# Editing a nanobody against a RelE/ParE family toxin

The target, a type II toxin-antitoxin system RelE/ParE family toxin from Bacillota: MCYEVIPTDKFISDLKFYINKRKYKHIDDDVDIVVEQLEKGVLVGDTINDIKLPNGEDAFKARAKNTDTRVGQSNGYRIIYYVIQNEKTIFLLTVYYKKDDNRIPSKNEIIEIINEFYS

The starting binder, a 124-residue nanobody: QVQLQESGGGLVQAGGSLRLSCTTSGFGFSNLYNSWFRQAPGEEREFVGEIYLLTDSTRYADSVKGRFTISRDNAKNTFYLQMNSLKTEDTAVYYCARSRKSPSDQPPEDLHPWGQGTQVTVSS

A model of the two together, with the target as the first chain:
Amino acid sequence: MCYEVIPTDKFISDLKFYINKRKYKHIDDDVDIVVEQLEKGVLVGDTINDIKLPNGEDAFKARAKNTDTRVGQSNGYRIIYYVIQNEKTIFLLTVYYKKDDNRIPSKNEIIEIINEFYS
Amino acid sequence: QVQLQESGGGLVQAGGSLRLSCTTSGFGFSNLYNSWFRQAPGEEREFVGEIYLLTDSTRYADSVKGRFTISRDNAKNTFYLQMNSLKTEDTAVYYCARSRKSPSDQPPEDLHPWGQGTQVTVSS
Repeated sequence: MCYEVIPTDKFISDLKFYINKRKYKHIDDDVDIVVEQLEKGVLVGDTINDIKLPNGEDAFKARAKNTDTRVGQSNGYRIIYYVIQNEKTIFLLTVYYKKDDNRIPSKNEIIEIINEFYS
Repeated sequence: QVQLQESGGGLVQAGGSLRLSCTTSGFGFSNLYNSWFRQAPGEEREFVGEIYLLTDSTRYADSVKGRFTISRDNAKNTFYLQMNSLKTEDTAVYYCARSRKSPSDQPPEDLHPWGQGTQVTVSS
């Protein structure tokens, strides 16, 4: 099974922030481990049950290690993604480092990112 | 499976300009480097330039630096090669590619299969 995995502008901006402002130069490799699983249709991570989406679509939170700070998945990055199963498409909505509290997105922020792709 | 399609080639006079397009089917993949290569008859395919999705940074072969520019439009799943001040030496079939790693750092083993390319012919 093959999914198309598409980063949103917000997701790309998050990656640029961590590379340029936090100097986490390996975030692309760390994220790519998760993305390879998603491309194969392995929907890693947990559903985010408190977000109500149209058509029963699901948002997920996956975990990735942070090579630059030397932490495993439990203390590393979180990748918020959105699945449109009938189109076999995944949108990477945002990524944040668990220990960077000021960058953890609210549910409303996640919904706003999704709405950019429905407008 | 993702397919890449090159377009925009043609015949152009030396000193002229041309813009090539590379369009992917569907929404695209997570490959982070988008690159252009070219191949003249009887020669090996050579690197022209790349753009890195995460930072929009670009890198070019010395032979085209200052004359060629890569850009992209994520909304259209398309990236471009703007070619200015064209020379007869730029005559080649141009190919686009996507990969997880930079072609300029190591052979890109995750390149998509090469397509037909688009012919650019620069007349004197």

The site spans the target's strand residues E4 to P7 and L92, together with helical residues between F11 and E39. Numbering runs sequentially along each chain and follows no antibody scheme.

Every structure and outcome here comes from computation, and none from an assay. Each trial edits the best design so far, called the incumbent. We begin with a nanobody that has no reliably modelled position on the toxin.

## 1. G28→D/F29→Y

Would G28→D/F29→Y, in the binder's CDR1 loop, be a step backward?

Prediction: Yes, binding is expected to worsen.

The edits add a negative charge and a hydroxyl. Neither design docks convincingly, so contacts cannot explain the loss, and we cannot blame either edit alone. The incumbent stays.

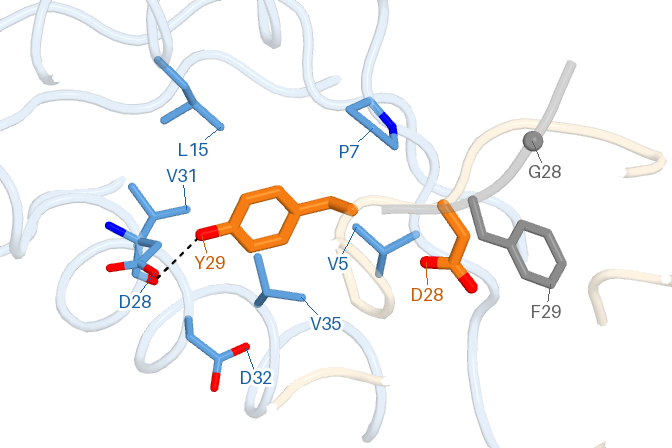
G28→D/F29→Y near target V5, D28 and D32, with the old binder laid onto the new pose, old side chains gray, new ones orange and target residues blue. Each close-up shows one of several predicted models, with close polar atoms joined by dashes; some don't hold up in repeat predictions, and the text doesn't count them.

## 2. T55→G

If we make T55→G in CDR2, does the binder lose grip?

Prediction: No, its modelled grip stays about the same.

Glycine removes the side chain, but with both placements uncertain we learn little about its role. We keep T55.

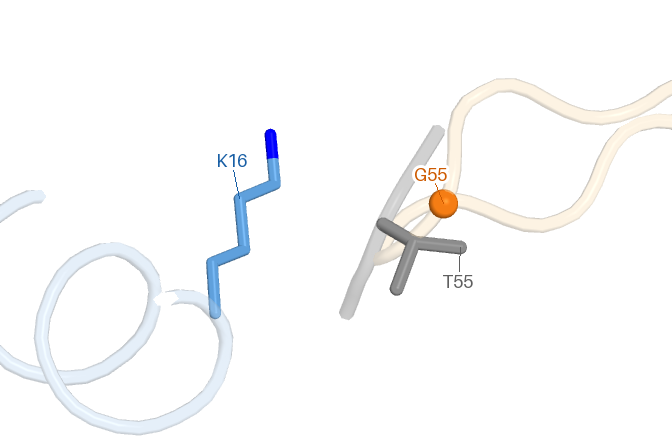
T55→G beside target K16.

## 3. G28→T

Could G28→T, in CDR1, boost affinity?

Prediction: Yes, it likely boosts binding.

A credible complex now appears, with binder T28 resting against target E4. Threonine is branched and less flexible than glycine, so it may steady the loop beside the target's strand. T28 is carried forward.

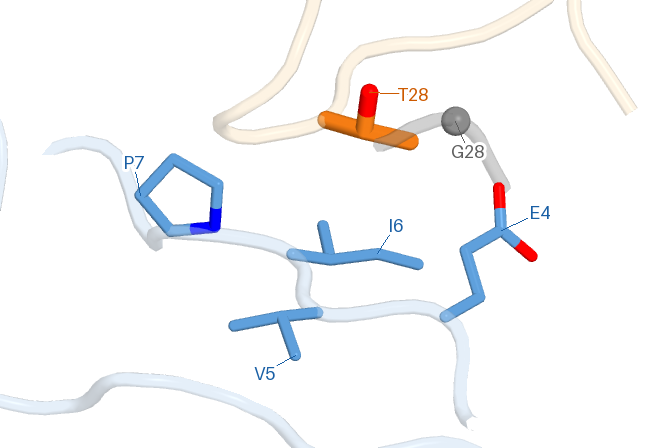
G28→T beside target E4, V5, I6 and P7.

## 4. F29→Y/S30→R

After F29→Y/S30→R in CDR1, how well does the nanobody bind?

Prediction: Probably better than before.

Binder Y29 keeps phenylalanine's backbone hydrogen bond to target V5 and its packing against V31, D32 and V35. It leaves target P7 and gains a hydrogen bond to the backbone of target D28. Where binder S30 only grazes target E39, R30 forms salt bridges to D32 and E39. In CDR3, binder R100 switches its bridging from target E39 to D28 and D29.

Positive charge plausibly suits this acidic helix, though the trial cannot divide the credit. Both edits are kept.

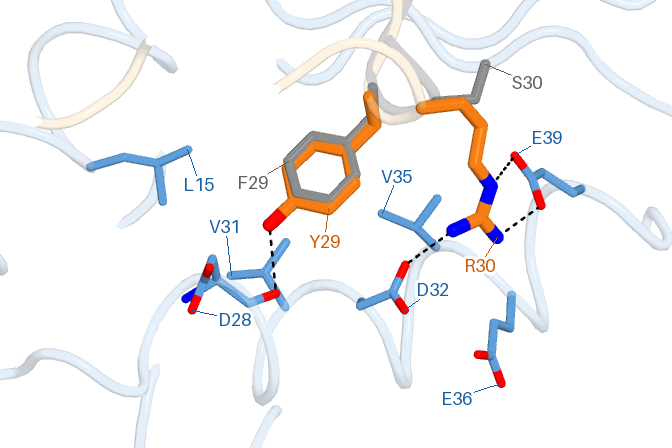
F29→Y/S30→R among target D28, V31, D32, V35 and E39.

## 5. Y29→R

Would Y29→R set this binder back?

Prediction: Yes, computed binding worsens sharply.

The variant has no dependable placement. Binder Y29 lies against target V31 and V35, and a flexible, charged arginine is probably a poor substitute for a ring on that nonpolar surface. Y29 stays.

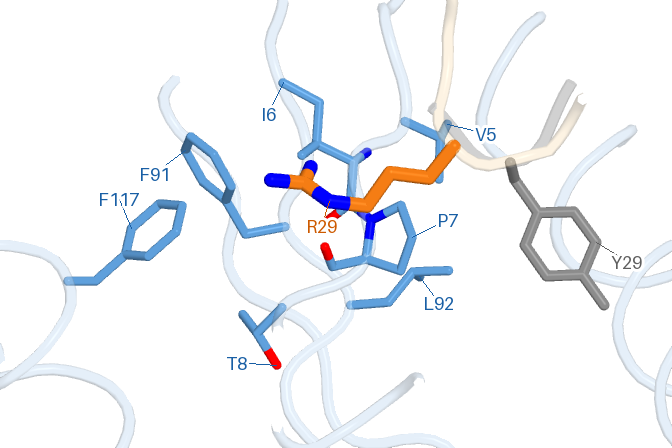
Y29→R, with the variant laid onto the earlier pose, near target V5, P7, F91 and L92.

## 6. Y52→F

Would a variant with Y52→F in CDR2 lose its hold?

Prediction: No, its hold is expected to tighten greatly.

Binder Y52 hydrogen-bonds to target D28, whereas F52, lacking the hydroxyl, settles against target I19. Binder T55 also reaches I19, and binder L54 gains a backbone hydrogen bond to target N20. Giving up one polar contact seems to seat the whole loop better. F52 joins the incumbent.

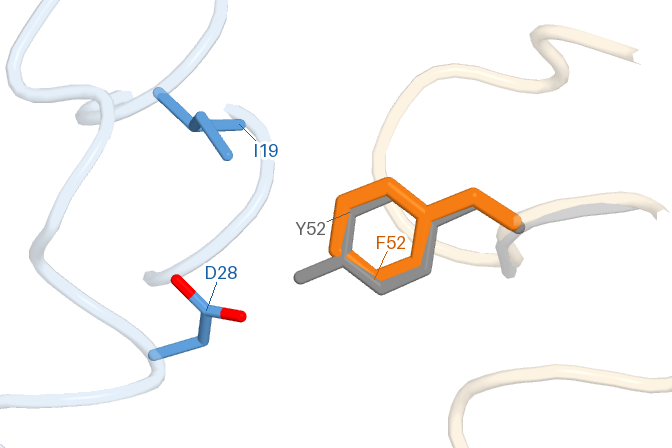
Y52→F with target I19 and D28.

## 7. F52→I/R100→L

Could F52→I/R100→L, spanning CDR2 and CDR3, strengthen binding?

Prediction: No, it likely weakens binding severely.

The binder loses both the ring that meets target I19 and the charge that pairs with target D28, D29 and D32, and no trustworthy pose remains. Either loss could be responsible. Neither edit is kept.

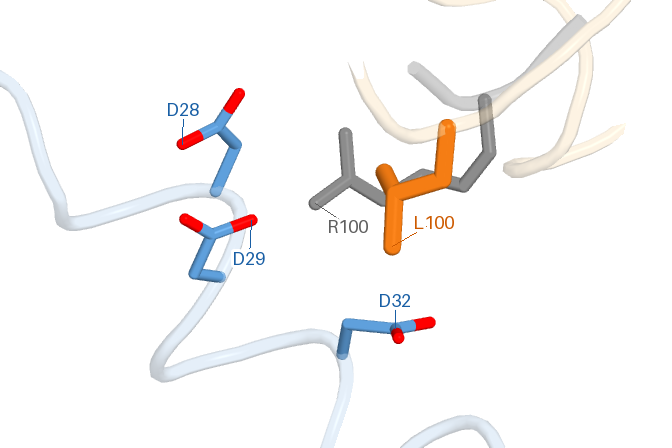
R100→L near target D28, D29 and D32.

## 8. Y29→F

After the reversal Y29→F, how well does the nanobody bind?

Prediction: Probably far less well.

Phenylalanine retains the backbone pairing with target V5 and most of the packing, but loses the hydrogen bond to the backbone of target D28 and the contact with L92. Only the hydroxyl differs, which suggests that it anchors the ring. The same group is thus favored at binder position 29 and disfavored at 52. We keep Y29.

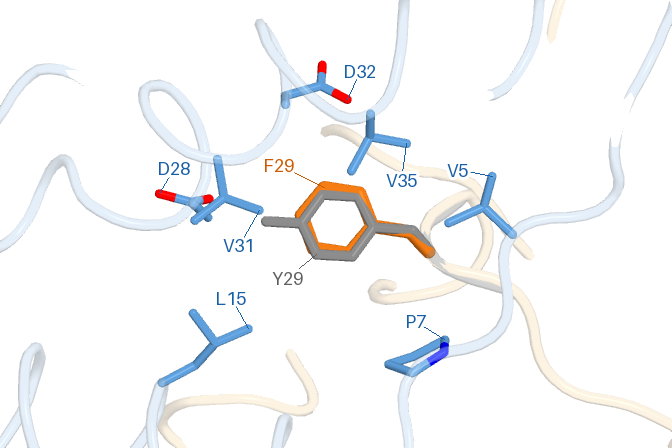
Y29→F among target V5, D28, V31, D32 and V35.

## 9. T55→A

Would T55→A be a step backward?

Prediction: Yes, a large one for modelled binding.

Binder T55 touches target I19, and with alanine the complex becomes uncertain. The shorter side chain may be unable to support that packing. Glycine's neutrality in trial 2 may reflect a design with no settled interface to lose. T55 stays.

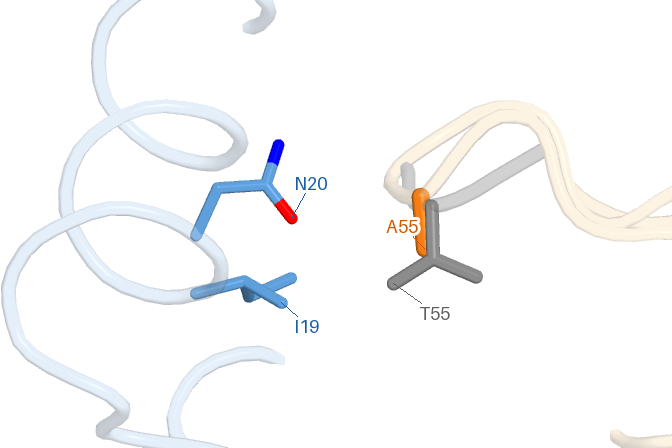
T55→A beside target I19 and N20.

## 10. D105→Y

If we make D105→Y in CDR3, does the grip loosen?

Prediction: Yes, the computed grip loosens greatly.

Neither side chain makes a lasting contact with the toxin, yet binder F52 and T55 both come away from target I19. An indirect effect on loop shape is possible, but the contacts do not reveal the cause. We keep D105.

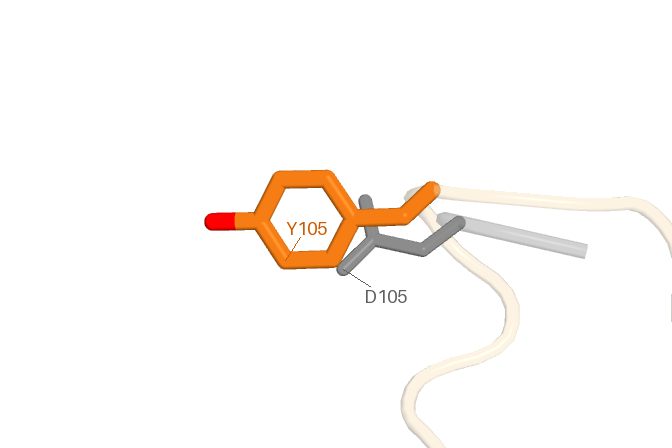
D105→Y, with no target residue near enough to draw.

## 11. L53→I

Could L53→I, in CDR2, boost affinity?

Prediction: Yes, it likely improves binding.

Leucine brushes target I12 and K16, while isoleucine brushes only K16. Elsewhere, binder R100 gains a hydrogen bond to the backbone of target D28. The local contacts hardly explain the gain, though branching nearer the backbone might adjust the loop. I53 is carried forward.

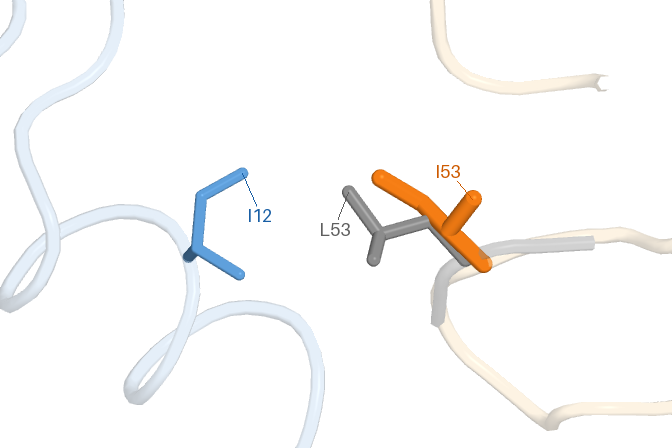
L53→I beside target I12.

## 12. R30→Y

After R30→Y, how well does the nanobody bind?

Prediction: Probably less well than before.

The salt bridges from binder R30 to target D32 and E39 disappear, and the pose shifts. Binder Y30 takes over Y29's backbone bond to target V5 and nestles among V5, P7, F11, L15, V35 and L92. Binder F27 moves from target P7 and I12 to I6 and F117. The new packing apparently fails to repay the lost arrangement. R30 stays.

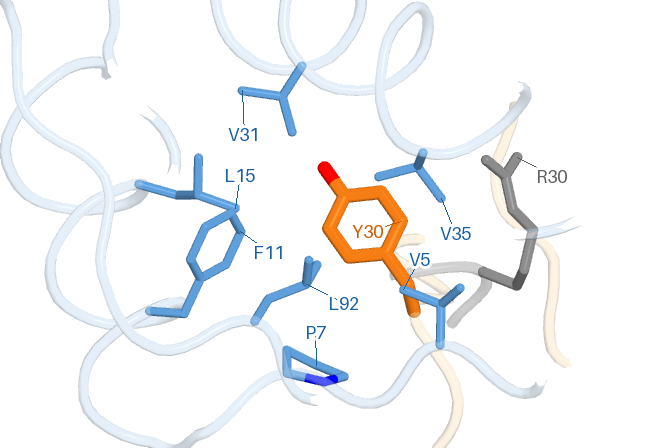
R30→Y near target V5, F11, L15 and V35, with the old binder laid onto the new pose.

## 13. F52→S

Would F52→S move this binder backward?

Prediction: Yes, binding is expected to worsen greatly.

Binder F52 lies against target I19 and D28, while serine holds no stable contact. Binder T55 leaves I19, and L54 loses its bond to target N20. New contacts, from binder L54 to target I19 and binder K101 to target D29, do not compensate. The loop probably needs the ring's nonpolar bulk, and F52 remains.

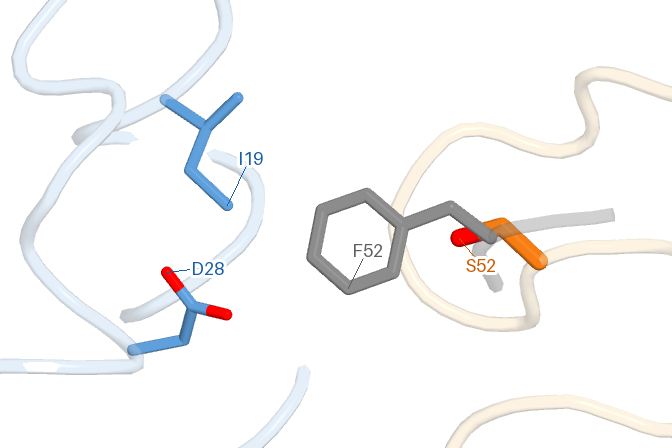
F52→S with target I19 and D28.

## 14. T28→R

Would a T28→R variant lose grip on the toxin?

Prediction: Yes, its modelled grip is much looser.

Arginine keeps threonine's contact with target E4 and adds a salt bridge to it, while binder L54 loses contact with target I12. The long side chain may disturb how the loops sit, so an added charge pair is no guarantee of improvement. T28 stays.

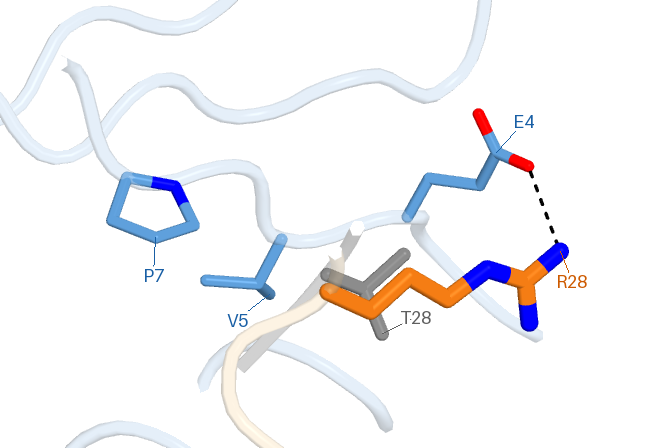
T28→R beside target E4, V5 and P7.

## 15. T28→G/T55→G

Could T28→G/T55→G raise affinity?

Prediction: No, it likely reduces binding sharply.

Binder G28 gives up target E4 and only skims V5, I6 and P7, while binder G55 loses target I19. Binder F27 also leaves target P7 and I12, and binder L54 loses its bond to target N20. The glycines may slacken both loops, but their shares cannot be separated. The incumbent stands.

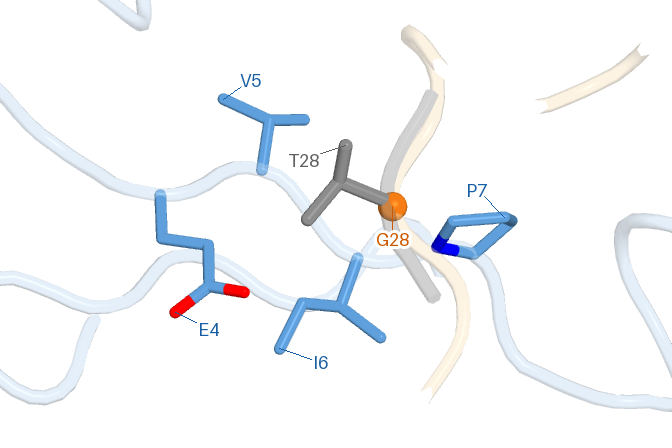
T28→G beside target E4, V5, I6 and P7.

## What this target wants

The best design comes from trial 11, carries G28→T/F29→Y/S30→R/Y52→F/L53→I, and is predicted to bind far better than the start, through a confidently modelled interface.

Its sequence: QVQLQESGGGLVQAGGSLRLSCTTSGFTYRNLYNSWFRQAPGEEREFVGEIFILTDSTRYADSVKGRFTISRDNAKNTFYLQMNSLKTEDTAVYYCARSRKSPSDQPPEDLHPWGQGTQVTVSS

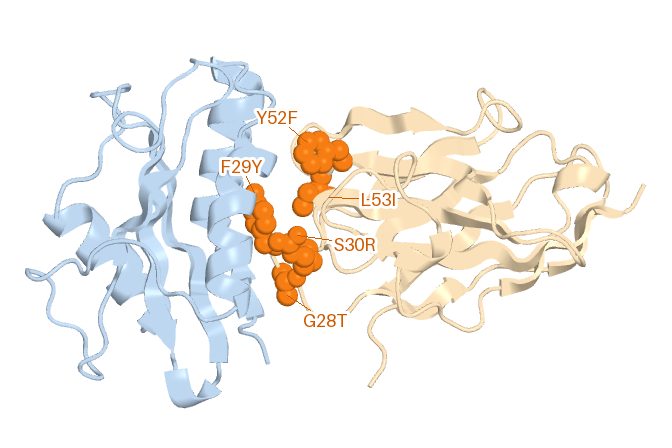
The whole final complex, with the target pale blue, the binder pale orange and the side chains changed from the start as orange spheres.

In CDR1, the predictions favor a compact threonine at 28 against target E4, a tyrosine at 29 that packs and hydrogen-bonds, and an arginine at 30 facing target D32 and E39. In CDR2, they favor a nonpolar ring at 52 and threonine at 55 around target I19, with isoleucine at 53. Binder F27 and L54 add hydrophobic packing, and binder R100 pairs with target D28, D29 and D32, though none of these three binder positions is tested alone.

The predictions argue against arginine at binder 28 or 29, tyrosine at 30 or 105, and tyrosine or serine at 52. They also disfavor removing the hydroxyl of Y29, or trimming the threonines at 28 and 55 once the interface has formed.